Substitutions in a nanobody against glycerol dehydrogenase

Target, glycerol dehydrogenase: MSGIGFESGGLAAAHAVHDGLTRVEPTHDATHGEKVNVGTLTQLVLEGRDTDAIHDIVDLSVDLGLPVTLADIGLTDPTDEQLRTIGEAACEPQETIHNEPFEVTPEAVQDALVTADELARERRTTRKKE

Starting nanobody (numbered sequentially, not by an antibody scheme): QVQLVESGGGLVQAGGSLRLSCVVSGSVGIILSMGWYRQAPGKQRELVAAITLLRRITYVDSVKGRFTISKDNAKKTVYLQMNSLKPEDTADYFCNLRAAGRGYLNVWGQGTQVTVSS

Predicted starting complex, target first:
Amino acid sequence: MSGIGFESGGLAAAHAVHDGLTRVEPTHDATHGEKVNVGTLTQLVLEGRDTDAIHDIVDLSVDLGLPVTLADIGLTDPTDEQLRTIGEAACEPQETIHNEPFEVTPEAVQDALVTADELARERRTTRKKE
Amino acid sequence: QVQLVESGGGLVQAGGSLRLSCVVSGSVGIILSMGWYRQAPGKQRELVAAITLLRRITYVDSVKGRFTISKDNAKKTVYLQMNSLKPEDTADYFCNLRAAGRGYLNVWGQGTQVTVSS
């Protein structure tokens, strides 16, 4: 996953999102790599990547047995408070997300998490019908 | 540049209905969510309803069962159907858009006033 296919802007946002995810109890049983994979999908949304690119990464993740949704890492139906906690933690001054070529706010992270989750859920369903 | 144009506000008697519309103009990337917020005099702005890219919908408890949010992607428009209006629904109603693309956008309309008389 961290190999040759995910070098756009590095993984600065993905790692920061992982750190944010660790701040909410329901995700604590998911591994570091599992949370980073959800963070990577979130980063792709933040970067404005097209849907086909995001779908490709979802498909690869599913084939490798990696989580793609928030529910997959234990965060089923996240509350607004949980999303805010994740977004604020991901944007703390020491976080690598500030190395991105664009400004990222806690609100942006919250919106991107929800959007990545929705895209992954939709893709997993539509792919099974192919 | 991106602009949100609200319409549909006005004066209505309690129990009545109004339909708000919000049209997105300008070039946006991926629209992550759109929604309606309201602000009564002396109060903080509060979420009323939001709808995401894949049509996940959220309502504040006080409007559930009375208000319906929907969108028309072809017209780049979001609607708020407000039924069974009460005087406490009186507020300035603002459309909000959140989008990703070449940076994150959080855009607000100028608002449309809804006044519900008893």

All structures and binding effects reported here were computed, and none was measured.

1. The CDR3 substitution p.Gly103Pro was predicted to be tolerated, leaving the baseline unchanged. Neither residue made a stable target contact. Neighboring binder Arg102 gained a salt bridge to target Glu47 and packed against target Phe102, without evident benefit.

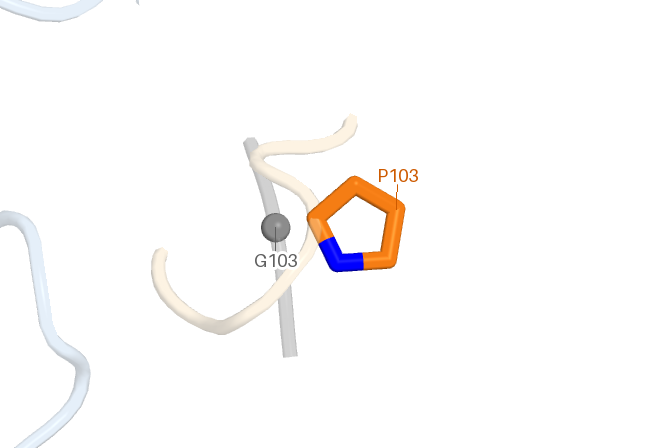
Close-up of p.Gly103Pro, with the old residue in gray and the new in orange; target residues, blue in other views, are too distant to appear. Here and below, any dashes link polar atoms that lie close in one sampled model; the text goes by what most predictions agree on, which may be fewer bonds.

2. The calculation favored p.Ser33Arg in CDR1, which became the baseline. Serine had made no stable contact, whereas arginine grazed target Asp111. So faint a contact explained little, although positive charge may have suited this acidic surface.

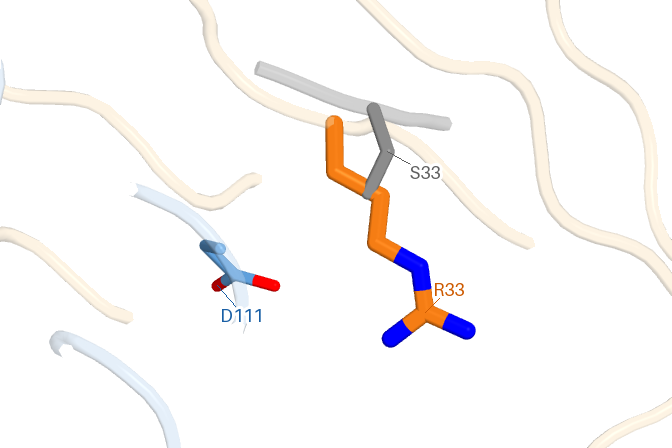
p.Ser33Arg beside target Asp111.

3. In CDR3, p.Arg102Ile was predicted to be tolerated and was not kept. Neither side chain engaged the target consistently, so removing the charge apparently cost nothing.

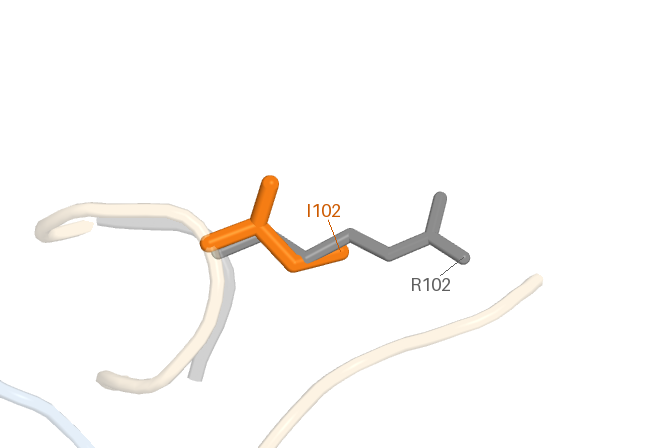
p.Arg102Ile, with no target residue near enough to draw.

4. The CDR3 pair p.Ala100Ile/p.Tyr104Asp was predicted to be severely damaging and was dropped. Ala100 had brushed target Val45, Leu46 and Gly48, while Tyr104 had packed against target Ala108 and hydrogen-bonded to Asp111. The variant could not be placed reliably on the target. Crowding by isoleucine or repulsion between aspartate and target Asp111 could each have contributed.

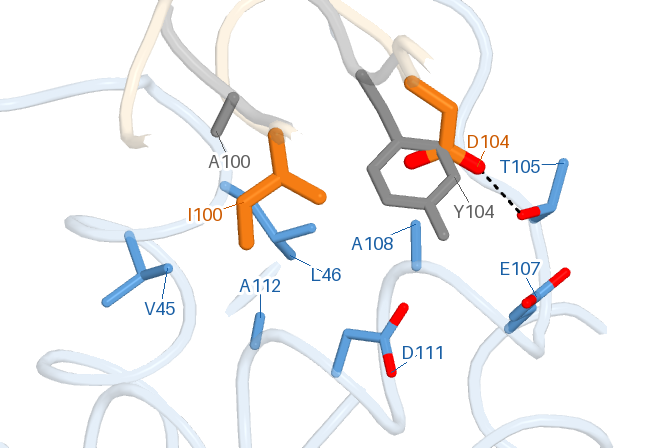
p.Ala100Ile/p.Tyr104Asp near target Val45, Leu46, Ala108 and Asp111.

5. p.Leu32His in CDR1 was predicted to be strongly advantageous and joined Arg33 in the baseline. Leucine had packed against target Val45, Asp111 and Thr115. Histidine gave up Val45, stayed against Asp111 and formed a hydrogen bond to Thr115, while binder Tyr104 gained packing on target Glu107. A ring able to hydrogen-bond probably matched this polar stretch of helix better than a hydrocarbon did.

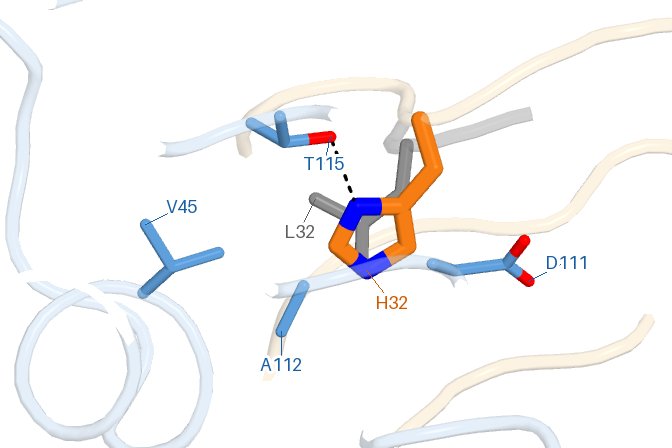
p.Leu32His among target Val45, Asp111, Ala112 and Thr115.

6. p.Tyr104Trp in CDR3 was disfavored by the calculation and discarded. Tryptophan kept the packing on target Glu107 and Ala108 and the hydrogen bond to Asp111, but no longer packed against Asp111. The larger ring may have fitted less well. Gains elsewhere, including a salt bridge from binder Arg56 to target Asp80, did not compensate.

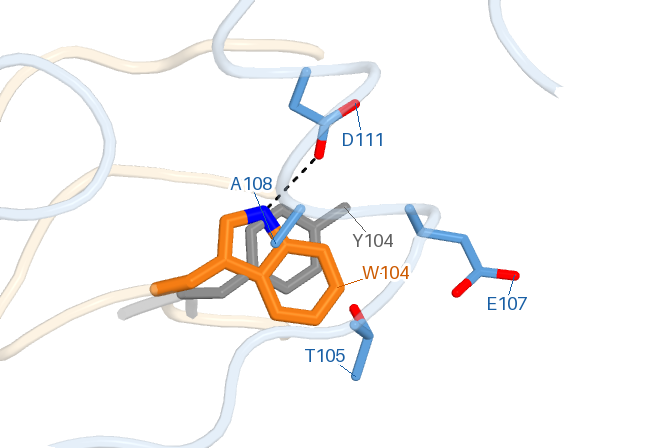
p.Tyr104Trp against target Glu107, Ala108 and Asp111.

7. Together, p.Leu53Gly/p.Gly103Pro, in CDR2 and CDR3, were predicted to be tolerated, and the baseline stood. Leu53 had packed on target Leu119 and made a backbone hydrogen bond to Glu118; glycine only skimmed Glu118. Proline lost Gly103's faint contacts with target Leu46, Phe102 and Glu103. These losses may have been offset as binder His32 bonded to the backbone of target Asp111 and binder Arg102 packed on target Glu7 and Glu47.

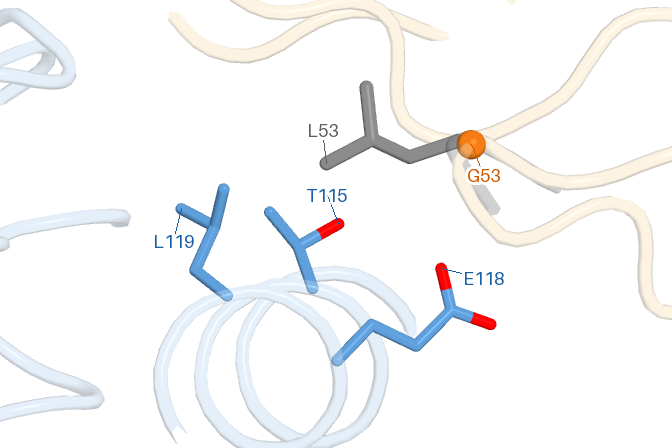
p.Leu53Gly near target Thr115, Glu118 and Leu119.

8. The calculation strongly disfavored the CDR1 pair p.His32Met/p.Arg33Tyr, so it was set aside. Methionine packed on target Asp111, Ala112 and Thr115 but lacked histidine's hydrogen bond, and tyrosine lost arginine's charge and light contact with Asp111. Binder Leu53 also lost its backbone bond to target Glu118. The result was consistent with a preference for polar or basic residues here, though the two effects could not be separated.

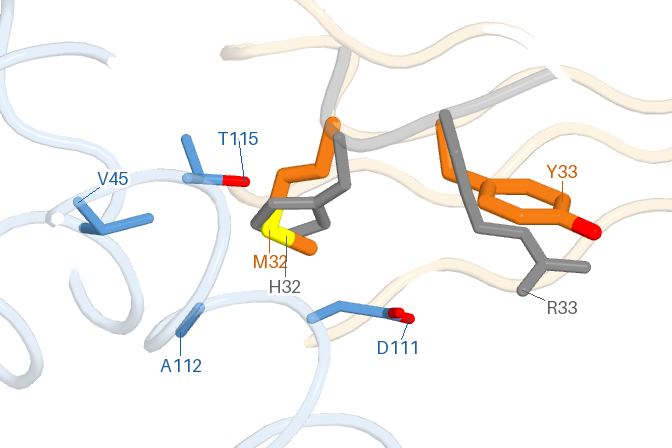
p.His32Met/p.Arg33Tyr facing target Val45, Asp111, Ala112 and Thr115.

9. On the His32 baseline, p.Arg102Ile was predicted to be tolerated and was not adopted. Arginine had by now formed a salt bridge with target Glu7. Isoleucine made no lasting contact, and binder Tyr104 stopped packing on target Glu107. The bridge therefore seemed to contribute little, as is common for ion pairs exposed to water.

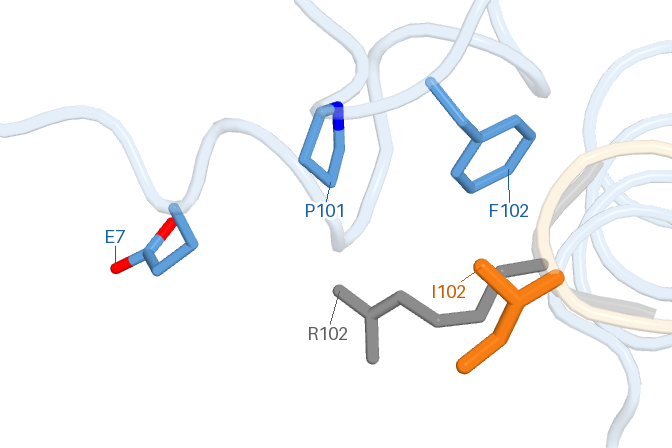
p.Arg102Ile near target Glu7, Pro101 and Phe102.

10. p.Thr52His/p.Tyr104Gly, spanning CDR2 and CDR3, was predicted to be damaging and was not retained. Histidine lost Thr52's hydrogen bond to target Glu118, and the backbone bonds from binder Leu53 and Leu54 to that glutamate also disappeared. Glycine reduced Tyr104's contacts to a light touch on target Ala108. The disrupted bonding around Glu118 was a plausible cause, but neither substitution was tested alone.

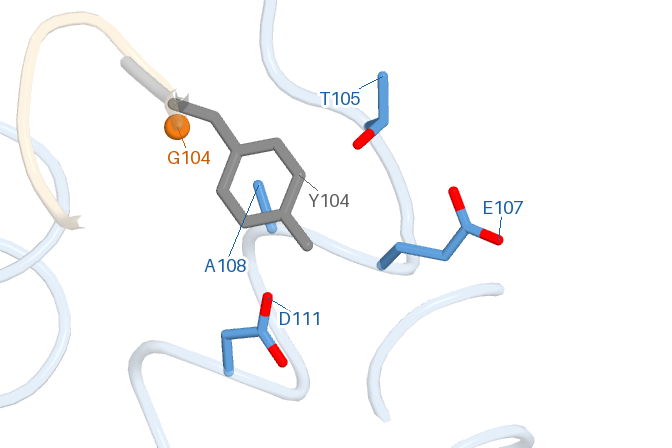
p.Tyr104Gly near target Glu107, Ala108 and Asp111.

11. The combination p.Leu54Asp/p.Tyr104Ile was heavily disfavored by the calculation and abandoned. In CDR2, Leu54 had packed on target Glu118 and Glu122 and bonded to Glu118 through its backbone. Aspartate instead put a negative charge against Glu118, and the hydrogen bonds from binder positions 52, 53 and 54 were all lost. Isoleucine packed on target Ala108 and Asp111 without tyrosine's hydrogen bond. Repulsion may have unsettled CDR2, although isoleucine's share remained unknown.

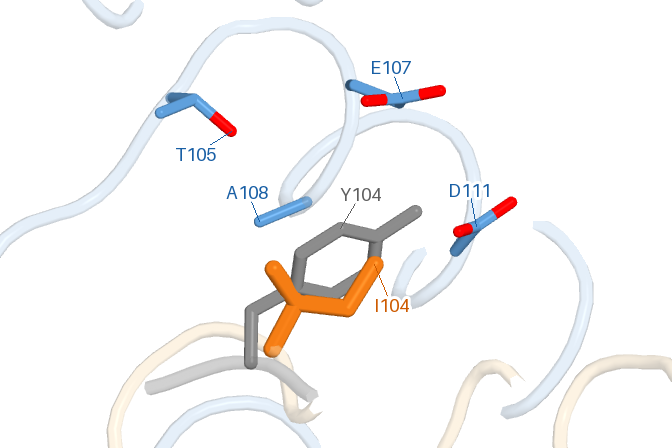
p.Tyr104Ile beside target Glu107, Ala108 and Asp111.

12. p.Leu54Glu was predicted to be tolerated, and the baseline did not move. Like leucine, glutamate kept the backbone bond to target Glu118 and packed on Glu118 and Glu122, though its charge lay near Glu122. Being one carbon longer than aspartate, it may have held that charge clear of the hydrogen bonds at Glu118.

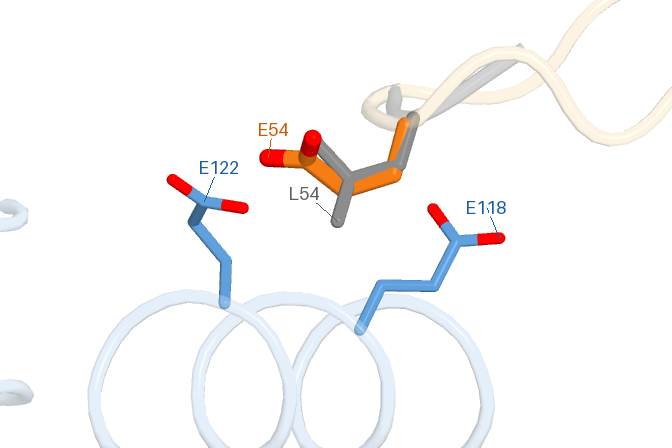
p.Leu54Glu against target Glu118 and Glu122.

13. The calculation disfavored p.Leu53Thr in CDR2, and leucine stayed. Threonine only grazed target Thr115 and Glu118, losing both the packing on Leu119 and the backbone bond to Glu118. Glycine had lost the same contacts without penalty in variant 7, alongside Pro103, so these losses may not be the whole explanation.

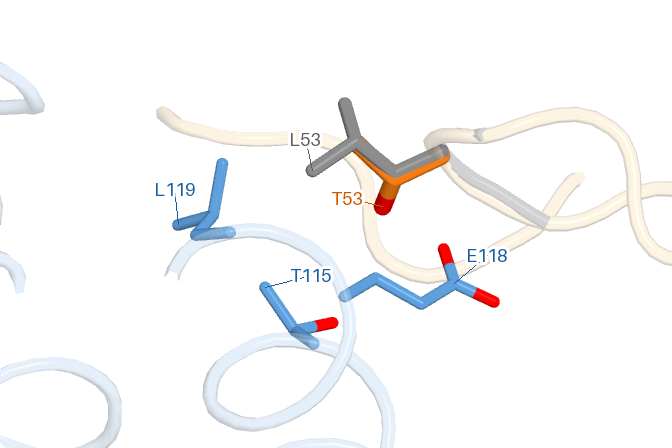
p.Leu53Thr near target Thr115, Glu118 and Leu119.

14. p.Arg102Asn was predicted to be tolerated but was not carried forward. The salt bridge to target Glu7 gave way to a faint contact with target Phe102. As with isoleucine, this CDR3 position appeared not to need its charge.

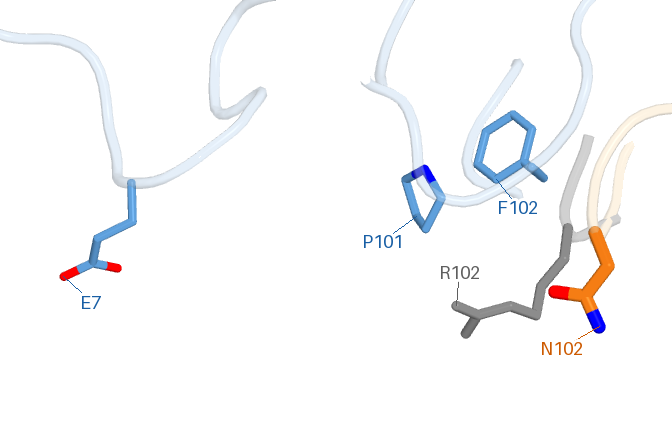
p.Arg102Asn near target Glu7, Pro101 and Phe102.

15. p.Leu54Glu/p.Gly103Pro was predicted to be advantageous, and both substitutions entered the baseline. Glutamate preserved leucine's backbone bond to target Glu118 and its packing on Glu118 and Glu122, again with like charges close together. Proline gave up glycine's faint contacts. The contacts did not explain the gain. Proline may have stiffened CDR3, but each substitution had been neutral alone, proline on the starting design.

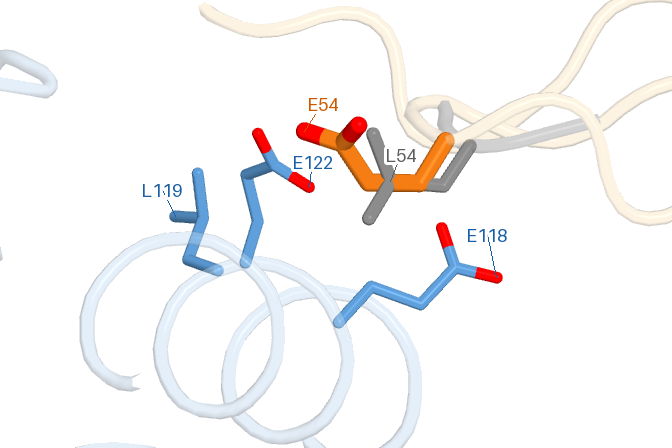
p.Leu54Glu with target Glu118, Leu119 and Glu122.

16. On this baseline, p.Tyr104Ala was predicted to be tolerated, and tyrosine was retained. Alanine just reached target Ala108 and lost the packing and hydrogen bond at Asp111, while binder Arg102 gained a bond to the backbone of target Glu47. Tyrosine's contacts thus looked dispensable here, a caution against blaming their loss for variants 4, 10 and 11.

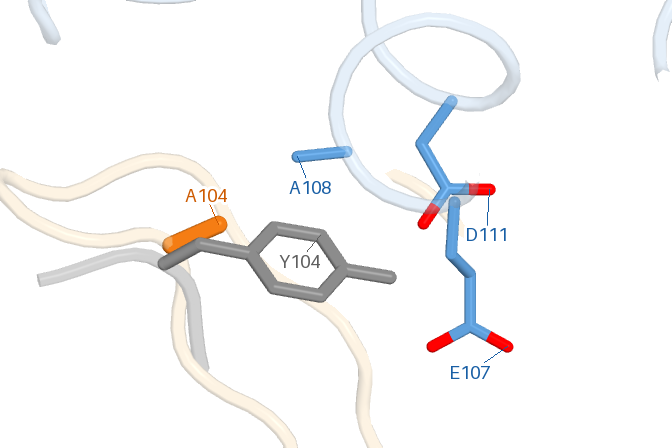
p.Tyr104Ala near target Glu107, Ala108 and Asp111.

17. The reversion p.Glu54Leu was predicted to be tolerated, so Glu54 remained. Leucine made the same backbone bond and packing without the like-charge contact at target Glu122. Binder Arg56 gained a salt bridge to target Glu118, and binder Arg102 packed on target Glu7. Glutamate was apparently not essential to the gain in variant 15.

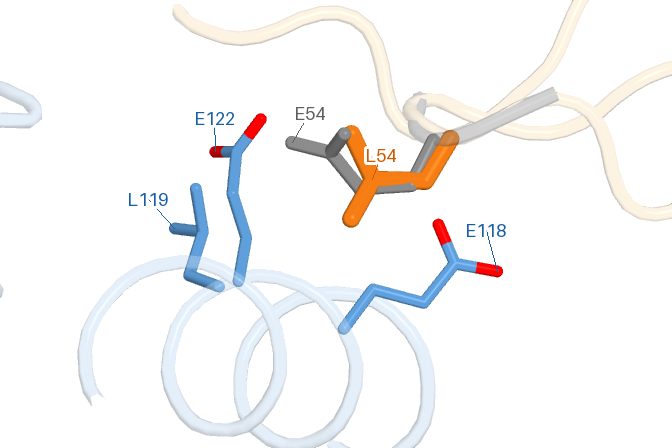
p.Glu54Leu beside target Glu118, Leu119 and Glu122.

The best design was variant 15, carrying p.Leu32His/p.Ser33Arg/p.Leu54Glu/p.Gly103Pro. It was strongly favored over the start by the calculation, and its interface was modelled with confidence.

Final nanobody: QVQLVESGGGLVQAGGSLRLSCVVSGSVGIIHRMGWYRQAPGKQRELVAAITLERRITYVDSVKGRFTISKDNAKKTVYLQMNSLKPEDTADYFCNLRAAGRPYLNVWGQGTQVTVSS

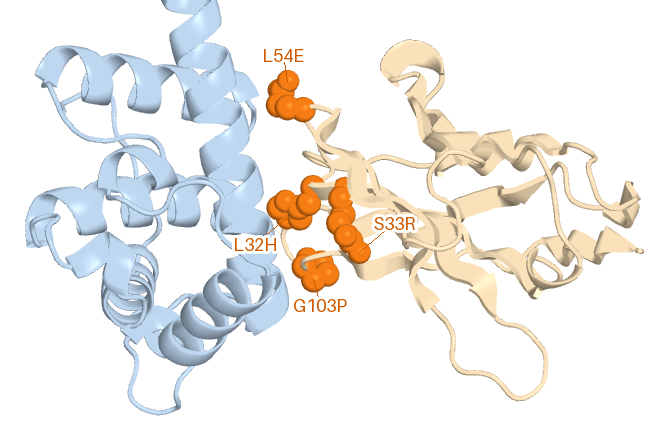
The final complex, with the target in pale blue, the binder in pale orange and the substituted side chains as orange spheres.

The predictions favored a binder that hydrogen-bonded to the acidic helical face running from target Asp111 through Thr115 to Glu118. Histidine at binder position 32 gave the largest gain, bonding to Thr115 and the Asp111 backbone in the final model. Arginine was preferred over serine at 33, and binder Arg98, never varied, formed a salt bridge to Asp111. In CDR2, Thr52 and the backbones of residues 53 and 54 converged on target Glu118. Leucine at 53 also covered target Leu119, and the longer side chains leucine and glutamate both suited 54.

CDR3 was more permissive: position 102 accepted arginine, isoleucine or asparagine, proline at 103 belonged to a favored pair, and 104 accepted tyrosine or alanine. The predictions argued against tryptophan at 104 and threonine at 53. On the evidence of paired substitutions only, they also argued against aspartate facing target Asp111 or Glu118, histidine at 52, isoleucine at 100, and exchanging His32 and Arg33 for more hydrophobic residues.